# Shaping a minibinder against YgiN

The target is the bacterial quinol monooxygenase YgiN.

Target sequence: MLIVTGTIELDEDSVAPAREAARVMMEETRREDGCLTYEFAQVIGTETRFRIYEEWRDRAALEAHFATPHMATFRAALAGLNVVSRRLVTISDGRIEPL

Starting binder sequence: DKLKEKIEKMIEFSEKKAKKEDKDSVKYLKYISFADLFKLILKRLKKLLKKAGKLSKKEKEKEEKAIKNFFLNAADEYAFFFGDDEVKDFLLNN

The two are predicted to dock like this:
Amino acid sequence: MLIVTGTIELDEDSVAPAREAARVMMEETRREDGCLTYEFAQVIGTETRFRIYEEWRDRAALEAHFATPHMATFRAALAGLNVVSRRLVTISDGRIEPL
Amino acid sequence: DKLKEKIEKMIEFSEKKAKKEDKDSVKYLKYISFADLFKLILKRLKKLLKKAGKLSKKEKEKEEKAIKNFFLNAADEYAFFFGDDEVKDFLLNN
């Protein structure tokens, strides 16, 4: 299982259109065979900071995700916006256990 | 226009890497996807250059900043997915 997580900072004017693009992206991505979790969440106390959390069955599923039509649509939607910063990481070899 | 040249170089670099891969491979698709991403940035920059005389100074500066952010974020993502050494060397030398 592979985790992708991080943060995105948007310009104020980009927040509303980015949320709509993200809504469509999340709907389509959750239908992918290898997608276990896909979340784009606004950070409490901020208007412009968003947390990304994804879980993928394996690296092959994540790589297939990059080739999807909805990924291309999402990138085109963001291409007209101002994404101030973006930092994503992968976490592999993690063991998931109950607390 | 130094930014335009950098964007064009990233497109060329990505397409050259893709040509070395099997067109059915995930690596081919990733390289082509990044070439397309940089093409979107270039398209936005070309629109700015074409319309620059019709924009206020504030509007022009805001769009320039957004394009620069778009480029830096794309370059960082590229380095993340394909290994830091190759992209790092390219960015440092260009």

Every structure and outcome here is computed rather than measured, with each effect judged by comparing predicted interfaces.

## Along the binder's second and third helices

What does S33→Q, in the binder's second helix, do to binding? It is predicted to become weaker than in the starting design, our baseline unless a step improves on it. Binder S33 hydrogen-bonds to target R75, and with glutamine no reliable bound arrangement emerges. The longer side chain may not fit this version of the interface.

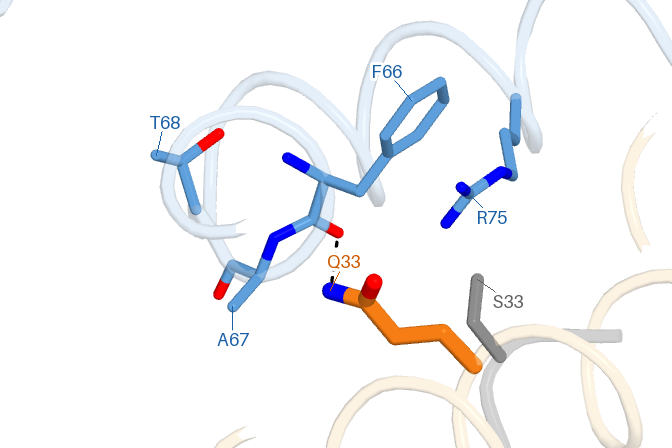
S33→Q, with the old side chain gray, the new one orange, and target F66, A67, T68 and R75 blue. Dashes in these pictures mark polar contacts in a single prediction; the description keeps to bonds found in a majority of the models.

Is the third-helix combination A66→F, F70→L, D76→N and F80→M favourable or unfavourable? It is predicted to be unfavourable. In the baseline, binder A66 rests on target N82, F70 on target A79, and F80 on target L88, V89 and T90, while D76 grazes target R86. The variant's placement is uncertain, and no single substitution can be blamed.

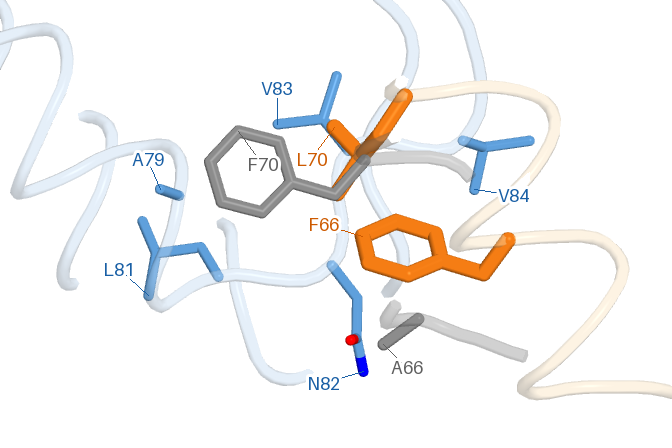
A66→F and F70→L beside target A79 and L81 to V84.

Do K30→R, L40→N, N69→R and E77→N strengthen or weaken the complex? They weaken the modelled complex, leaving no dependable docking. The original side chains, spread over both helices, supply salt bridges (K30 to target E63, E77 to target R75 and R86), packing (L40 on target A79) and a hydrogen bond (N69 to target N82). Their separate effects are unresolved.

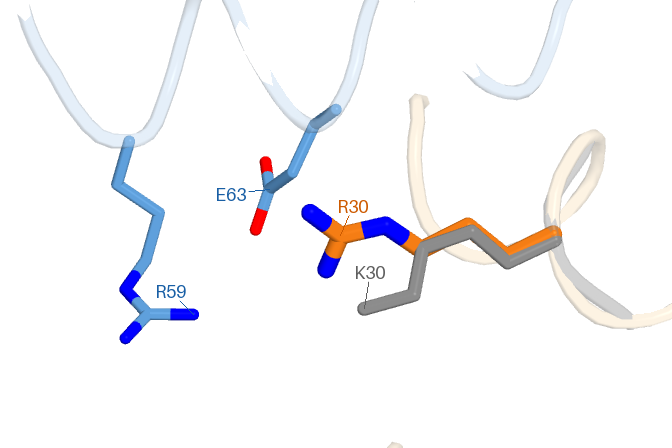
K30→R overlaid on the baseline pose, near target R59 and E63.

How does binding respond to L40→Q, R44→K, F70→Y and F81→W? It is expected to weaken. Binder L40, R44 and F70 converge on target A79, while F81 lies against target F66. Added polarity or bulk may spoil that fit, but the variant's position is too uncertain to tell.

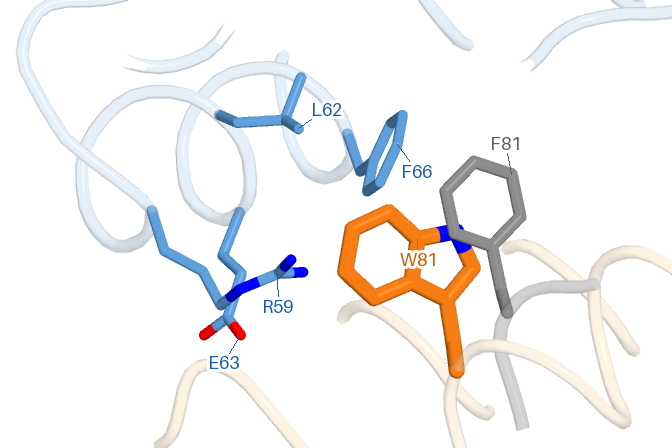
F81→W among target R59, L62, E63 and F66.

Is E77→N favourable by itself? No, the prediction is unfavourable, with no convincing bound structure. Neutral asparagine cannot reproduce the glutamate's salt bridges to target R75 and R86, suggesting that these arginines need a negative partner.

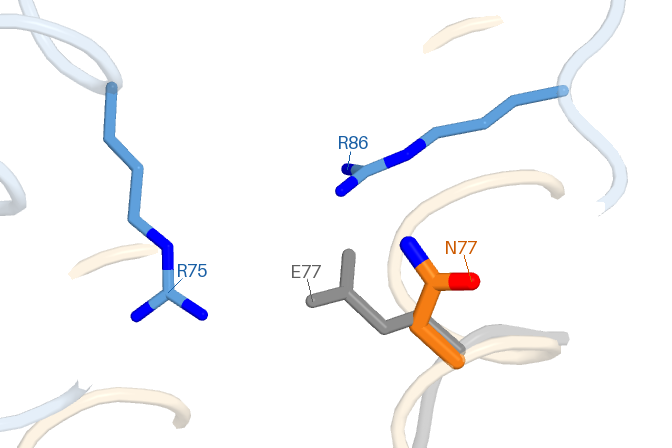
E77→N overlaid on the baseline pose, with target R75 and R86.

Does F80→N tighten or loosen the complex? It is predicted to loosen it. The binder's ring covers target residues L88, V89 and T90. A small polar amide probably cannot replace that packing, and the variant finds no clear position.

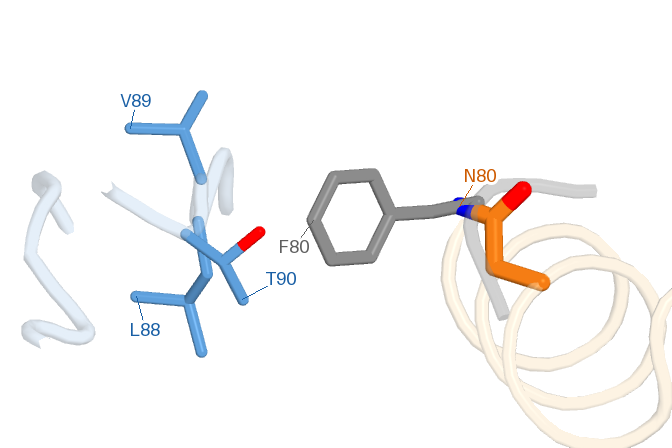
F80→N beside target L88, V89 and T90.

What follows from V26→L, K30→Y, L40→S and N69→Q? Predicted binding becomes weaker. Binder V26 and K30 originally meet target E63, L40 meets target A79, and N69 meets target N82 and V84. Without a trustworthy structure for the variant, the cause stays open.

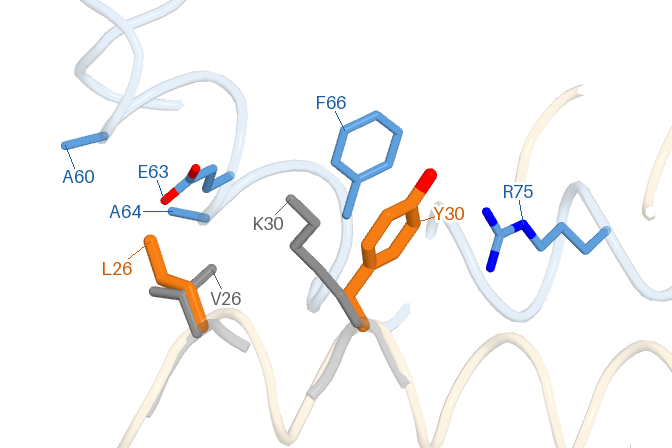
K30→Y and V26→L overlaid on the baseline pose, near target E63, A64 and F66.

## Where a target helix gives way to a strand

Is R44→T favourable or unfavourable? It is computed to be unfavourable, and the docking becomes unreliable. From the second helix, binder R44 hydrogen-bonds to the backbone of target A79 and L81 and leans on G80, at the end of a target helix. Threonine is probably too short to reach.

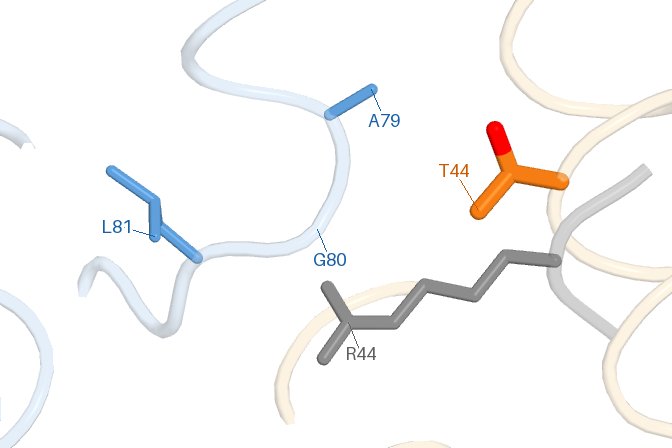
R44→T beside target A79, G80 and L81.

Does L40→P strengthen or weaken the complex? It weakens the predicted complex, leaving the binder without a settled position. Binder L40 rests on target A79. Proline lacks the backbone hydrogen that helical bonding needs, so it may distort the second helix as well as shrink that contact.

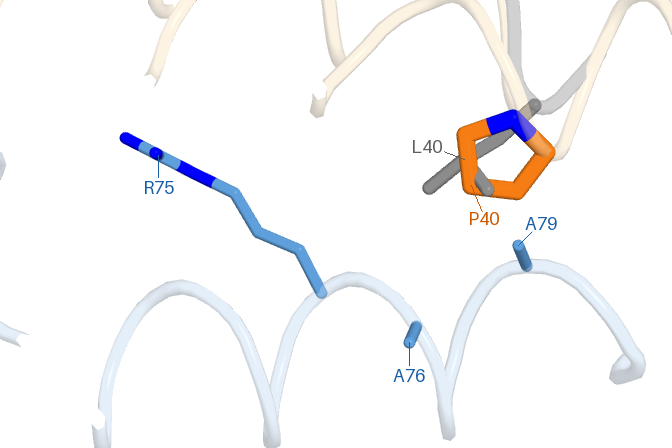
L40→P near target R75, A76 and A79.

What does N73→F, in the third helix, do to binding? Predicted binding becomes stronger, and this variant becomes the baseline. Asparagine hydrogen-bonds to the backbone of target V83, whereas phenylalanine lies across strand residues V83, S85 and R86. Binder F70 also gains packing against target L78 and V83, and binder L40 moves from target A79 to A76. The broader packing apparently outweighs two further losses: the salt bridge from K62 to target D13 and the hydrogen bond from N69 to target N82.

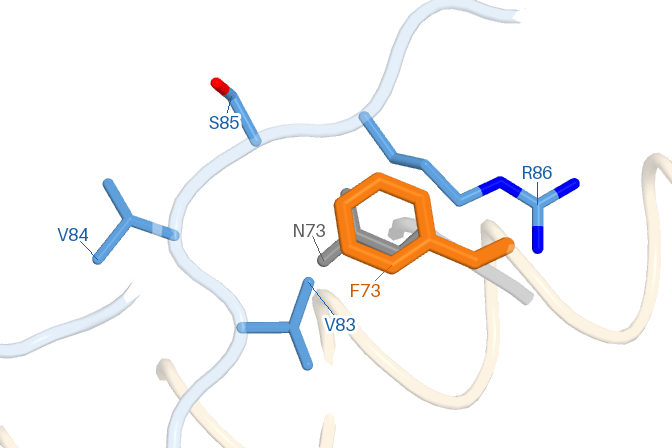
N73→F against target V83, V84, S85 and R86.

## Around target E63, F66 and A67

Is F34→L, in the second helix, favourable or unfavourable? The prediction is unfavourable. The ring only brushes target F66 and R75, and leucine keeps no lasting contact. Binder F81 and F82 gain contacts, but K30 loses target E63 and F70 loses target V83. The ring may help position its neighbours.

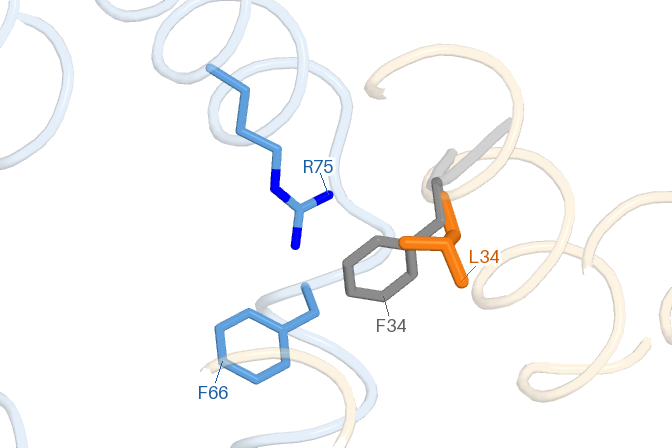
F34→L near target F66 and R75.

Does K30→I strengthen or weaken the complex? It greatly strengthens the modelled complex and is carried forward. Isoleucine gives up the salt bridge to target E63 but still lies against that residue. Binder V26, L29 and F80 gain packing on target E63, A67 and L62, respectively. A compact nonpolar side chain may seat the helix better than flexible lysine, whose charge is costly to draw out of water.

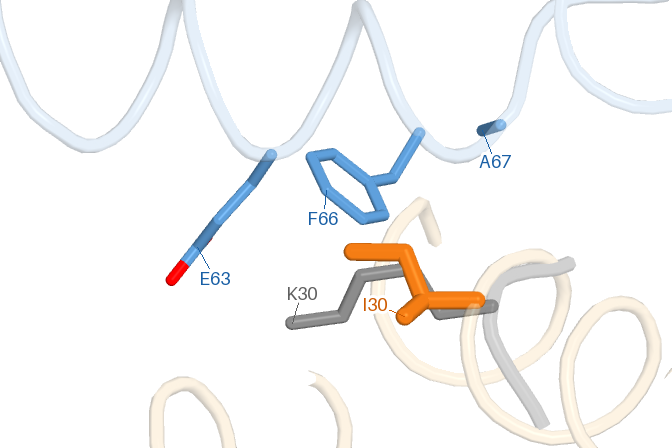
K30→I beside target E63, F66 and A67.

What does S33→Q do on this baseline? Predicted binding is essentially unchanged, so serine stays. Both side chains hydrogen-bond to target R75. Glutamine trades a bond to the backbone of target F66 for bonds to the backbone of A67 and T68, and adds packing on A67. The substitution was harmful in the starting design, so its effect appears to depend on its surroundings.

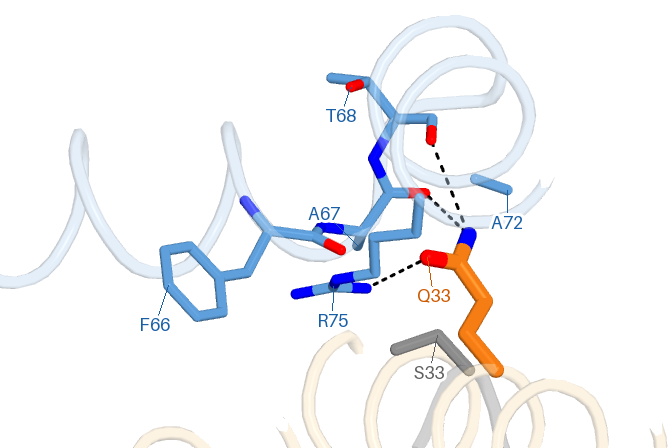
S33→Q among target F66, A67, T68, A72 and R75.

## The target's arginines and the binder's periphery

Are V26→R, D76→Y, E77→S and F80→L favourable or unfavourable together? They are predicted to be strongly unfavourable, with no credible docking. In the baseline, V26 touches target E63, D76 skims target R86, and F80 covers target L62 and T90. Losing E77's salt bridges to target R75 and R86 is a plausible cause, though this step cannot isolate it.

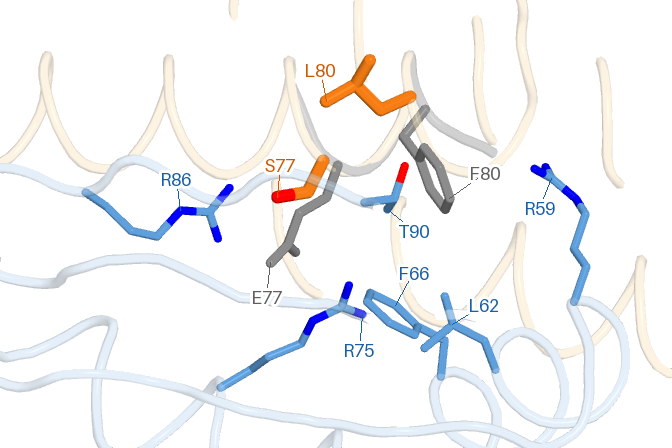
E77→S and F80→L overlaid on the baseline pose, near target L62, F66, R75, R86 and T90.

Does K46→E tighten or loosen the complex? It is expected to do neither, and is not kept. Neither side chain at this second-helix position makes lasting contact with the target, which probably explains why reversing the charge matters so little.

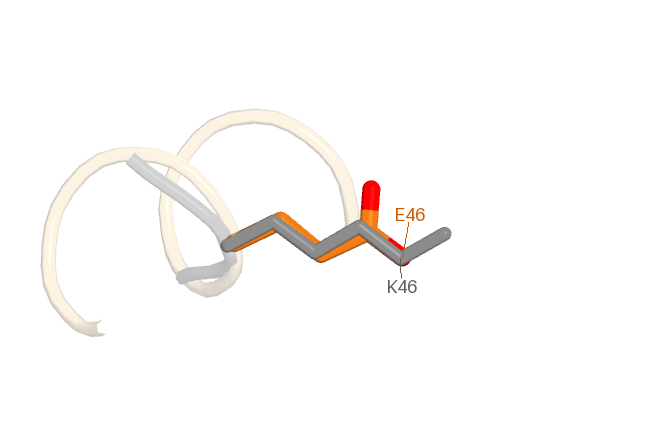
K46→E, with no target residue close enough to draw.

How does binding respond to I30→M, L40→Q, K43→E and F73→N? It is predicted to weaken. Binder M30 touches target E63 and adds A67, Q40 meets target A79 instead of A76, and position 43 stays out of contact. N73 holds target R86 but gives up V83 and S85, while binder A66 and F70 also lose packing. Undoing N73→F probably contributes, though the other substitutions may too.

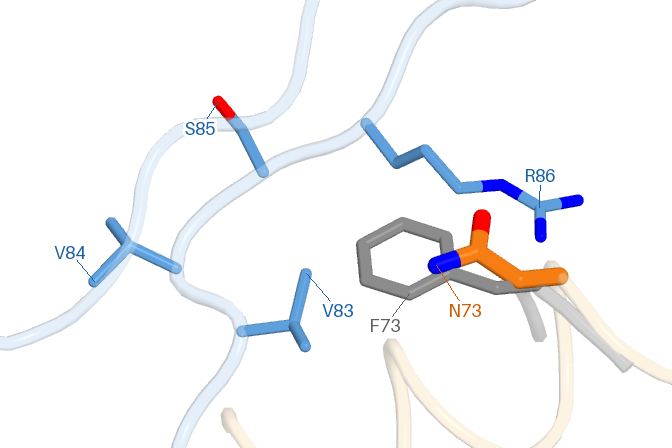
F73→N beside target V83 to R86.

Are L29→I, S33→Q, E77→D and F81→L favourable or unfavourable? The computed result is favourable, and all four enter the baseline. Binder I29 keeps the contact with target A67. Q33 replaces serine's bonds to target F66 and R75 with bonds to the backbone of A67 and T68, and rests on A67 and A72. The shorter D77 preserves the salt bridges to target R75 and R86. L81 stays against target F66 and keeps its backbone bond to R59, but leaves L62 and E63.

Binder I30 also shifts from target E63 to F66 and A67. The combination may fit this patch more snugly, but no single substitution can take the credit.

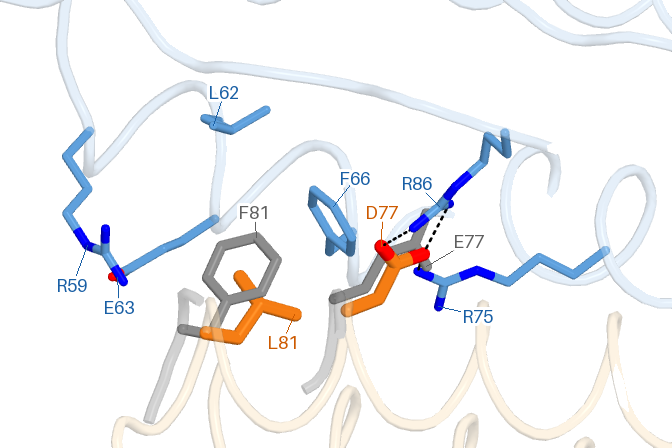
E77→D and F81→L among target R59, L62, E63, F66, R75 and R86.

Does D76→E strengthen or weaken the complex? It is predicted to do neither, so aspartate stays. Binder D76 hardly reaches target R86, while the longer glutamate forms a salt bridge with it. That arginine already pairs with binder D77, so a second acid may add little.

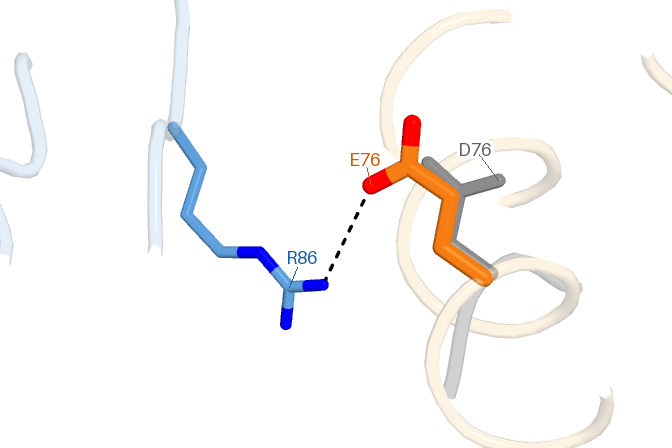
D76→E beside target R86.

## What YgiN wants from a binder

The best design carries L29→I, K30→I, S33→Q, N73→F, E77→D and F81→L, and its predicted binding is far better than the starting design's.

Final binder sequence: DKLKEKIEKMIEFSEKKAKKEDKDSVKYIIYIQFADLFKLILKRLKKLLKKAGKLSKKEKEKEEKAIKNFFLFAADDYAFLFGDDEVKDFLLNN

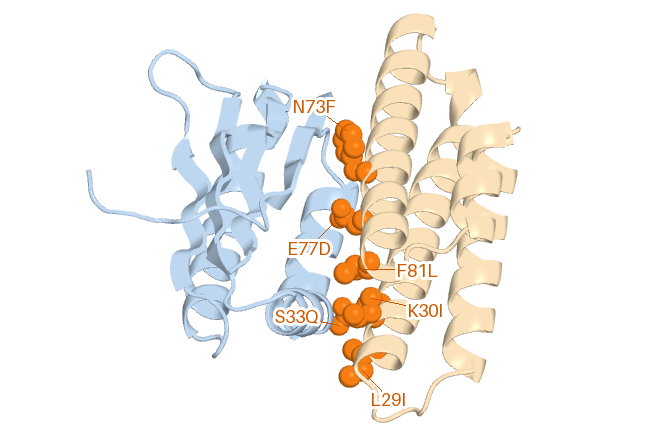
The final complex, with the target pale blue, the binder pale orange, and side chains that differ from the start as orange spheres.

The predictions favour nonpolar packing at two binder positions: isoleucine at 30, against target F66 and A67, and phenylalanine at 73, across the target strand around S85. They also favour an acid at binder position 77, either glutamate or aspartate, to pair with target R75 and R86. Binder R44 reaching the target backbone and the rings of F34 and F80 look worth keeping. I29, Q33 and L81 are supported as a group with D77.

The predictions argue against removing the charge at 77, putting small polar residues at 44 or 80, shrinking F34 to leucine, or placing proline at 40. They also give little reason to chase every salt bridge: adding one at binder position 76 changes little, while the largest predicted gain comes from a substitution that gives one up.